Sequence changes in an antibody Fv against a metal-dependent transcriptional regulator

The target was a metal-dependent transcriptional regulator from the archaeal class Thermoprotei. Its site was a mostly helical surface on which charged side chains alternated with hydrophobic patches.

Target sequence: MVSKREEEYLEAIHILLMEKNVVRVKDLARILKVRAPTVVEFLEKLSRKGLVKYEKRELITLTDRGREIAEEIYRRHILLRDFLSEVLGVPFDQAEEDACNMEHSISDETLKRLEKLFEYIKRNPSLLKEIRCFIKSVKA

Starting Fv: VH: QVQLVQSGAEVKKPGASVKVSCKASGYTFIYYNTVWVRQAPGQGLEWMGDLYPYTGDTFYSENFKGRVTMTRDTSTSTVYMELSSLRSEDTAVYYCARAHGVLATFTHWGQGTLVTVSS VL: DIQMTQSPSSLSASVGDRVTITCQASQDVEDGLSWYQQKPGKAPKLLIYYADFLMDGVPSRFSGSGSGQDYTLTISSLQPEDFATYYCLQTYSLPYTFGQGTKLEIK

Modelled complex:
């Protein structure tokens, strides 16, 4: 089982690996806003779960399984954030917070259907406006 | 609170390059595109390009393609815009902005960086 | 490229006036249009996105309308702080393009 905090580490490692050839403990400490010993503790946990390869000489990589998890977390976040803000009209900062809270609790099946609905709505601007108008009008 | 803080004003000669930084705080850097917009003195706004920090992918306006390079450093939540082969027409205030969602809404802007190109 | 044409390029108005600024796209932008306010020496500020969605914290005297190629920003009762330059932006397709701007001055 991978915790929310462990998923945040996987996502950070994945992003840094796409940006740089080498990911260091200090880079993760900076982006995650924690101290280096905490980073090492999580890297050791993730390594034991087969999600990270962590070498004592500070070479940090993701396994294929770790990368798959990281990519899915990112996809879930963006989809939820954009649906909340664009379709439901949730204020941008609140949509970010709610997406973070929802992405660990929602099933793949529900997200897939939500994605299809979002694509349909985006292709139909008049429908989007009707939905937003209705939501706004619930306060007479 | 969301902030975009840009590097300070620069004075350059024609033919030189300038690199402007844009440091993001108060939000998760990788979840939002960063755009660059410039404004020459007394003129309107001109979109220069955008950068997708998750992949590093960029799209540049044809007006600047070949002279502009946008990069990022995720560990410091910073985007860079470098403009080369400067001309006097490049004298402008350069803004970074955070783009939100599919509609690319520019929700938050940096304070601007004046670049002056003079001989 | 989609060209955005704002009108008028400038106007003078008094506090309390109703003001209308228009933005015409060279092709249908399917409500991928936003409005920005800029005061001298300051960065632009987002007012309205997706043609008519009001940004949080923006006063309700601002409203957007329109569809297709024709969009309008309305200020129902001008306040002293509303004197600024206003820009539309289309983000329907790359390259993103701004209108030329509309300078709103005190009469």
């Amino acid at each position: 089982m991978v915790s929310k905090r462990e998923e945040e580490y996987l996502e950070a490692i994945h992003i840094l690996l796409m940006e740089k050839n080498v990911v260091r403990v200090k880079d993760l400490a900076r982006i995650l806003k924690v101290r280096a010993p905490t980073v090492v503790e999580f890297l050791e946990k993730l390594s034991r779960k087969g999600l990270v390869k962590y070498e004592k000489r500070e070479l940090i990589t993701l396994t294929d399984r770790g990368r798959e998890i990281a990519e899915e977390i990112y996809r879930r976040h963006i989809l939820l954030r954009d649906f909340l803000s664009e379709v439901l009209g949730v204020p941008f900062d609140q949509a970010e917070e709610d997406a973070c809270n929802m992405e660990h609790s929602i099933s793949d099946e529900t997200l897939k259907r939500l994605e299809k609905l979002f694509e349909y709505i985006k292709r139909n601007p008049s429908l989007l406006k009707e939905i937003r108008c209705f939501i706004k009008s619930v306060k007479a | 609170q969301v902030q975009l803080v840009q590097s300070g004003a620069e004075v350059k000669k024609p033919g030189a390059s300038v690199k402007v930084s844009c440091k993001a705080s108060g939000y998760t850097f990788i979840y939002y595109n960063t755009v660059w917009v410039r404004q020459a003195p007394g003129q309107g706004l001109e979109w220069m390009g955008d950068l997708y920090p998750y992949t590093g992918d960029t799209f540049y306006s044809e007006n600047f393609k070949g002279r502009v390079t946008m990069t990022r450093d995720t560990s410091t939540s910073t985007v860079y815009m470098e403009l080369s082969s400067l001309r006097s027409e490049d004298t402008a205030v350069y803004y970074c902005a955070r783009a939100h969602g599919v509609l690319a809404t520019f929700t938050h802007w940096g304070q601007g960086t004046l670049v002056t190109v003079s001989s | 490229d989609i060209q955005m044409t704002q009108s008028p390029s400038s106007l003078s108005a008094s506090v309390g006036d109703r003001v209308t600024i228009t933005c015409q796209a060279s092709q249908d932008v399917e409500d991928g249009l936003s409005w920005y306010q800029q005061k001298p020496g300051k960065a632009p500020k987002l007012l309205i996105y997706y043609a008519d969605f009001l940004m949080d914290g923006v006063p309700s005297r601002f409203s957007g309308s329109g569809s297709g190629q024709d969009y309008t920003l309305t200020i129902s009762s001008l306040q002293p702080e509303d004197f600024a330059t206003y820009y539309c932006l289309q983000t329907y397709s790359l390259p993103y393009t701004f209108g030329q701007g509309t300078k709103l001055e005190i009469k």

All structures and outcomes here came from computational prediction, and none was measured at the bench. Binder residues carry the prefix VH or VL, and unprefixed residues belong to the target. Numbering runs sequentially along each chain and follows no antibody scheme. Each variant was built on, and compared with, the current lead, initially the starting Fv.

1. VL D31→F was predicted to bind much more tightly. The aspartate in CDR-L1 had formed a salt bridge with K129. Phenylalanine gave that up but still lay against K129 and also reached P125. Elsewhere, VL E30 met P125, VL Y50 met K129, and the VH L103 backbone hydrogen-bonded to E86. Covering the proline ring and the lysine's aliphatic stem was probably worth more than the charge pair. This variant became the current lead.

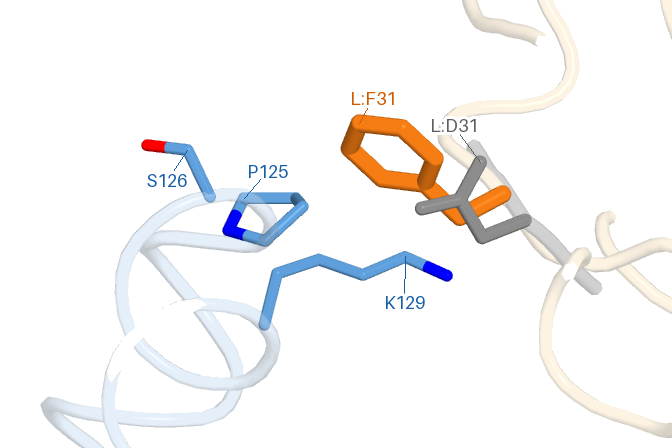
VL D31→F beside target P125, S126 and K129, with the old side chain gray, the new one orange and target residues blue. Dashes in these pictures mark polar contacts in a single prediction; a bond that most other predictions lack is treated as absent in the text.

2. With VH Y31→R + VH Y32→A + VH H100→I, computed binding went down. The arginine in CDR-H1 formed salt bridges with E11 and E96, but the neighbouring alanine lost the tyrosine's contacts with R81 and E96. In CDR-H3, isoleucine kept the histidine's contact with F92 but neither its contact with R81 nor its hydrogen bond to S85. The pose also shifted, and no single change could be blamed.

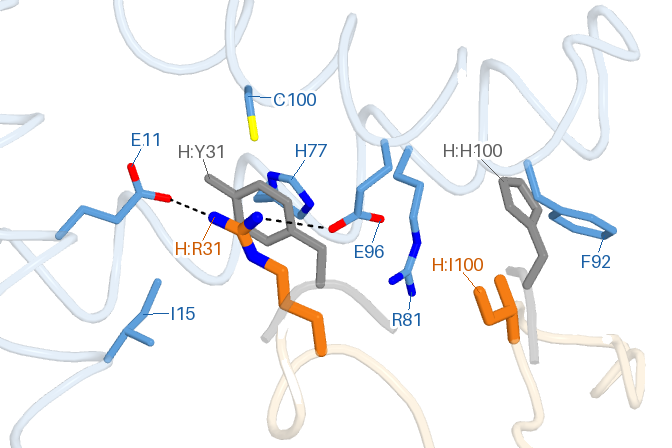
VH Y31→R and VH H100→I with target E11, H77, R81, F92 and E96.

3. VH Y54→H + VH L103→E + VL Y49→N was predicted to bind much more weakly. VH Y54 in CDR-H2 had rested against H14, I15, M18 and Y74, VH L103 in CDR-H3 against E86, and framework VL Y49 against F92. The variant could not be placed reliably, so its contacts were unknown. Lost aromatic surface and an acid near E86 were both plausible causes.

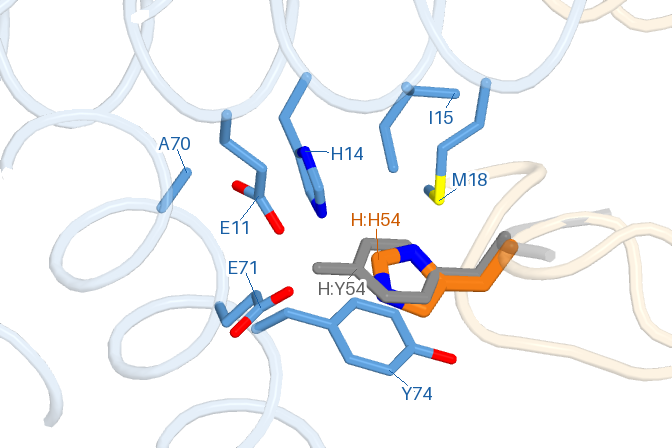
VH Y54→H, laid onto the earlier design's pose, near target H14, I15, M18 and Y74.

4. VH Y31→R alone left computed binding about the same. Tyrosine had hydrogen-bonded to E11 and lain along Y74, H77 and I78. Arginine covered those three too, adding salt bridges to E11 and E96 and a hydrogen bond to H77. Nearby contacts were both gained and lost, and the change was not kept. Its neutrality suggested that the loss in variant 2 involved the other two changes.

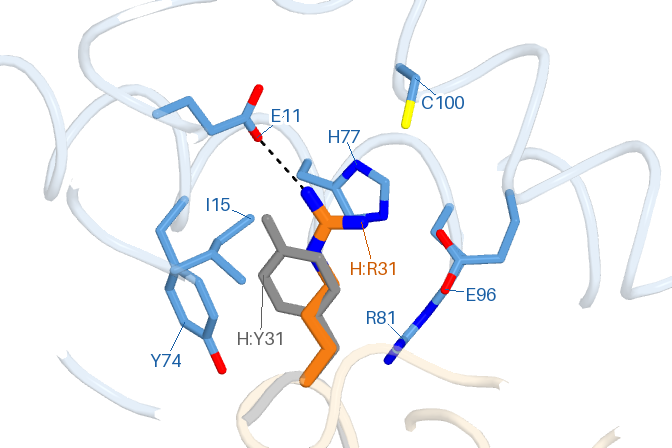
VH Y31→R, with the old binder laid onto the new pose, among target E11, Y74, H77, R81 and E96.

5. VH H100→F sent computed binding sharply down. Histidine had sat against R81 and F92 while hydrogen-bonding to S85, and no dependable pose emerged with phenylalanine. The larger ring could not make that hydrogen bond and may also have crowded a partly polar spot.

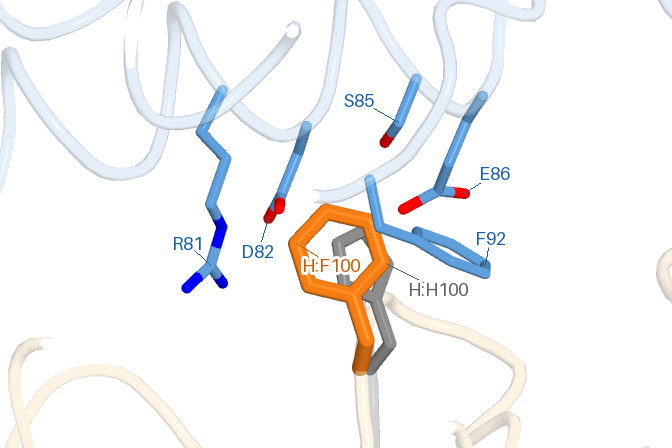
VH H100→F near target R81, S85, E86 and F92.

6. VH Y31→R + VH A99→V + VH V102→T was predicted to bind more tightly. Arginine again paired with E11 and E96. In CDR-H3, VH position 99 made no lasting target contact before or after. Threonine kept the valine's backbone hydrogen bond to E86, added one from its hydroxyl, and touched D82 in place of F118. Since arginine alone had been neutral, the CDR-H3 changes probably contributed, though neither was isolated. All three were carried into the current lead.

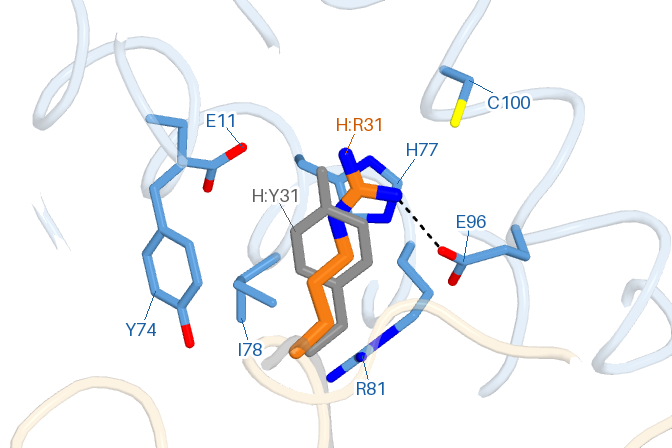
VH Y31→R with target E11, Y74, H77, I78, R81 and E96.

7. For VH Y32→R, computed binding fell steeply. Tyrosine had lain against both R81 and E96, hydrogen-bonding to the latter. Arginine made a salt bridge with E96 but brought its positive charge close to R81, and that repulsion likely outweighed the new pair.

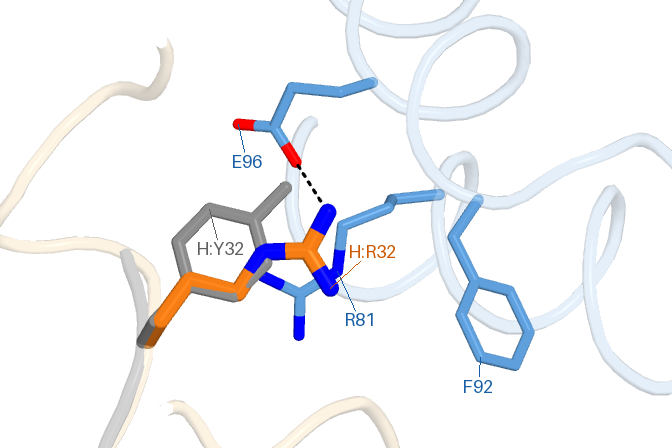
VH Y32→R beside target R81, F92 and E96.

8. VH I30→K was predicted to bind more weakly. This CDR-H1 isoleucine had nestled against I15 and Y74. Lysine kept the I15 contact and the backbone hydrogen bond to Y74, and it reached E11 without forming a salt bridge. Packing against Y74 was lost, suggesting that a branched hydrophobic side chain suited the patch better.

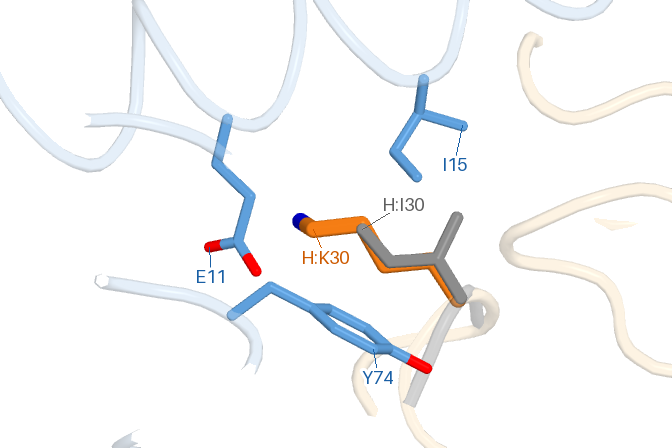
VH I30→K near target E11, I15 and Y74.

9. VH Y32→L lowered computed binding. Leucine only grazed R81 and E96 and had no hydroxyl to bond with the glutamate. A shorter hydrophobic side chain apparently could not replace the reach and polar tip of tyrosine.

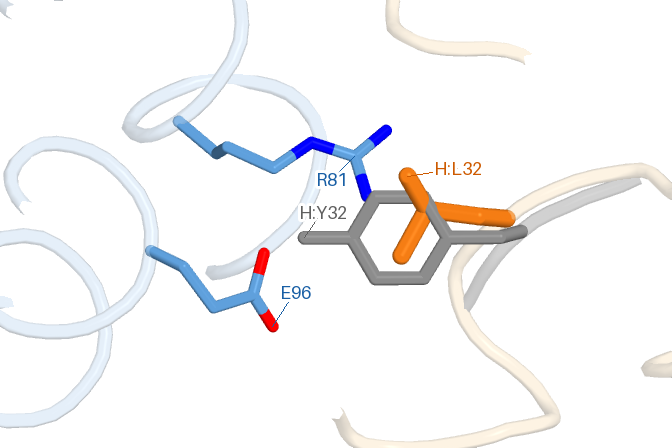
VH Y32→L with target R81 and E96.

10. VH Y32→D + VH G101→A + VL M55→L was predicted to bind far more weakly. No trustworthy pose was obtained. Beforehand, VH G101 in CDR-H3 had just brushed R81, D82 and E86, and VL M55 in CDR-L2 had touched F92. Replacing VH Y32 with an acid next to E96 was a likely liability, but the three effects could not be separated.

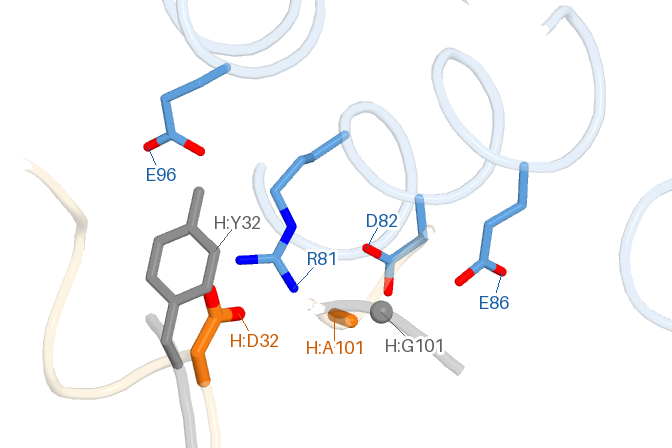
VH Y32→D and VH G101→A, laid onto the earlier design's pose, near target R81, D82, E86 and E96.

11. After VH I30→V, computed binding was essentially unchanged. Valine retained the I15 contact and the backbone hydrogen bond to Y74, while leaning on M18 instead of Y74. The smaller branched residue seemed tolerated, but the current lead kept isoleucine.

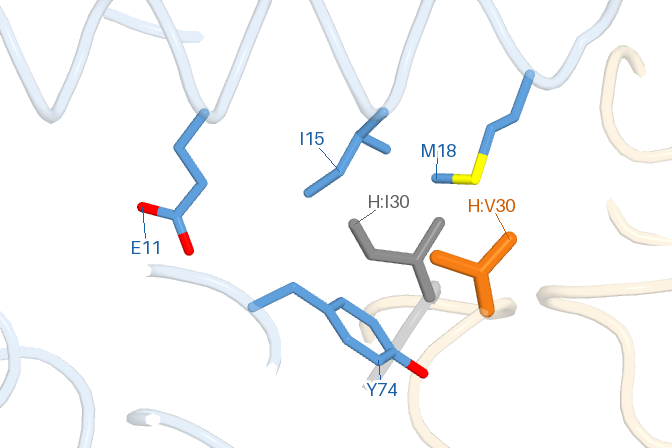
VH I30→V among target E11, I15, M18 and Y74.

12. With VH Y52→N, computed binding went up. The CDR-H2 tyrosine had touched and hydrogen-bonded to Y74, whereas asparagine made no persistent target contact. VH R31 also lost its hydrogen bond to H77, so the contacts did not explain the gain. The variant became the current lead.

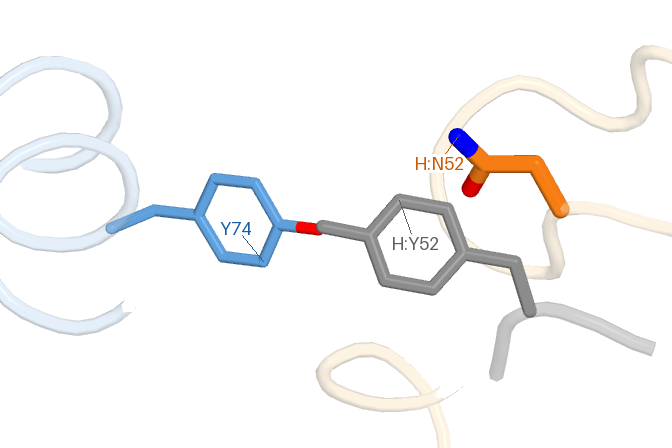
VH Y52→N beside target Y74.

13. VH T28→F was predicted to bind more weakly. Threonine in CDR-H1 had touched I15, but phenylalanine found no stable partner. VH R31 lost its packing against Y74, although VH I30 met I15 and framework VH T74 met E19. The bulky ring may have nudged the loop while contributing nothing itself.

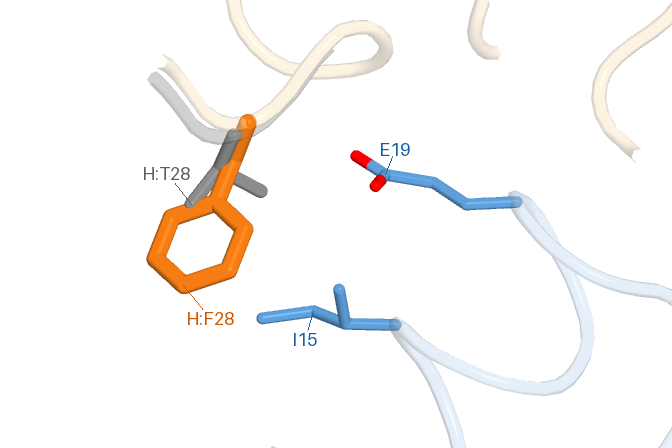
VH T28→F near target I15 and E19.

14. VH Y32→R, now in the presence of VH N52, drove computed binding far down. As in variant 7, arginine replaced the tyrosine's hydrogen bond to E96 with a salt bridge but sat close to R81. The same result in two backgrounds supported charge repulsion as the cause.

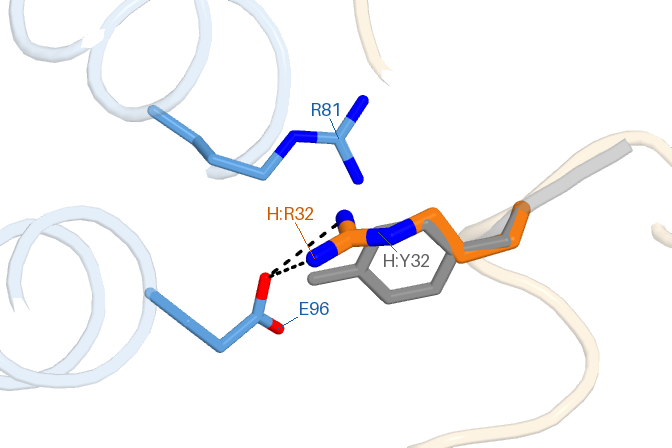
VH Y32→R with target R81 and E96.

15. VH Y54→L + VL D52→G + VL F53→L was predicted to bind much more weakly. VH L54 still touched M18 and Y74 but lacked the tyrosine's hydrogen bond to H14. In CDR-L2, glycine removed a salt bridge to K129, and VL L53 reached only R132, where phenylalanine had also covered L128 and K129. Each change gave something up, and their shares of the loss remained unknown.

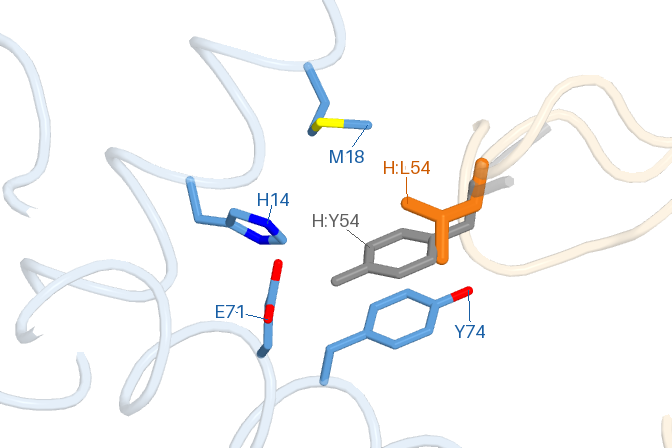
VH Y54→L among target H14, M18, E71 and Y74.

16. VL M55→E brought computed binding down. Glutamate lay against F92 as methionine had, but a carboxylate was probably a poorer partner for that nonpolar ring. Among other shifts, VH Y54 lost its hydrogen bond to H14 and VH R31 regained one to H77.

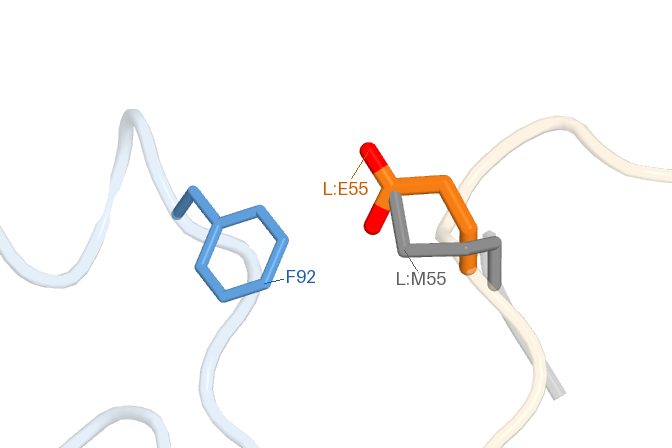
VL M55→E beside target F92.

The best design overall was variant 12, carrying VH Y31→R + VH Y52→N + VH A99→V + VH V102→T + VL D31→F. It was predicted to bind much more tightly than the starting Fv, and its interface was modelled with moderate confidence.

Final Fv: VH: QVQLVQSGAEVKKPGASVKVSCKASGYTFIRYNTVWVRQAPGQGLEWMGDLNPYTGDTFYSENFKGRVTMTRDTSTSTVYMELSSLRSEDTAVYYCARVHGTLATFTHWGQGTLVTVSS VL: DIQMTQSPSSLSASVGDRVTITCQASQDVEFGLSWYQQKPGKAPKLLIYYADFLMDGVPSRFSGSGSGQDYTLTISSLQPEDFATYYCLQTYSLPYTFGQGTKLEIK

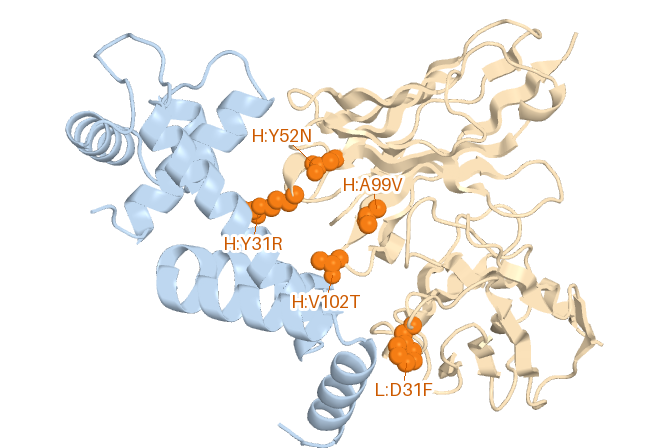
The final complex, with the target pale blue, the binder pale orange and side chains that differ from the start as orange spheres.

On this target, the predictions favored hydrophobic cover over P125 and K129, where phenylalanine at VL 31 gave the clearest gain. Around R81, they preferred rings able to hydrogen-bond: tyrosine at VH 32 for E96 and histidine at VH 100 for S85. They also favored isoleucine or valine at VH 30, threonine over phenylalanine at VH 28, and nonpolar methionine at VL 55 against F92. VH 31 accepted tyrosine or arginine, and asparagine outperformed tyrosine at VH 52 for no evident reason. Support for a hydroxyl at VH 102 near E86, tyrosine at VH 54, an acid at VL 52 and an aromatic ring at VL 53 came only from combined changes.

The predictions argued against positive charge at VH 32 beside R81, charged residues on the hydrophobic patches at I15 and F92, phenylalanine at VH 100, and a shorter side chain at VH 32. A new salt bridge alone was no guarantee of tighter predicted binding.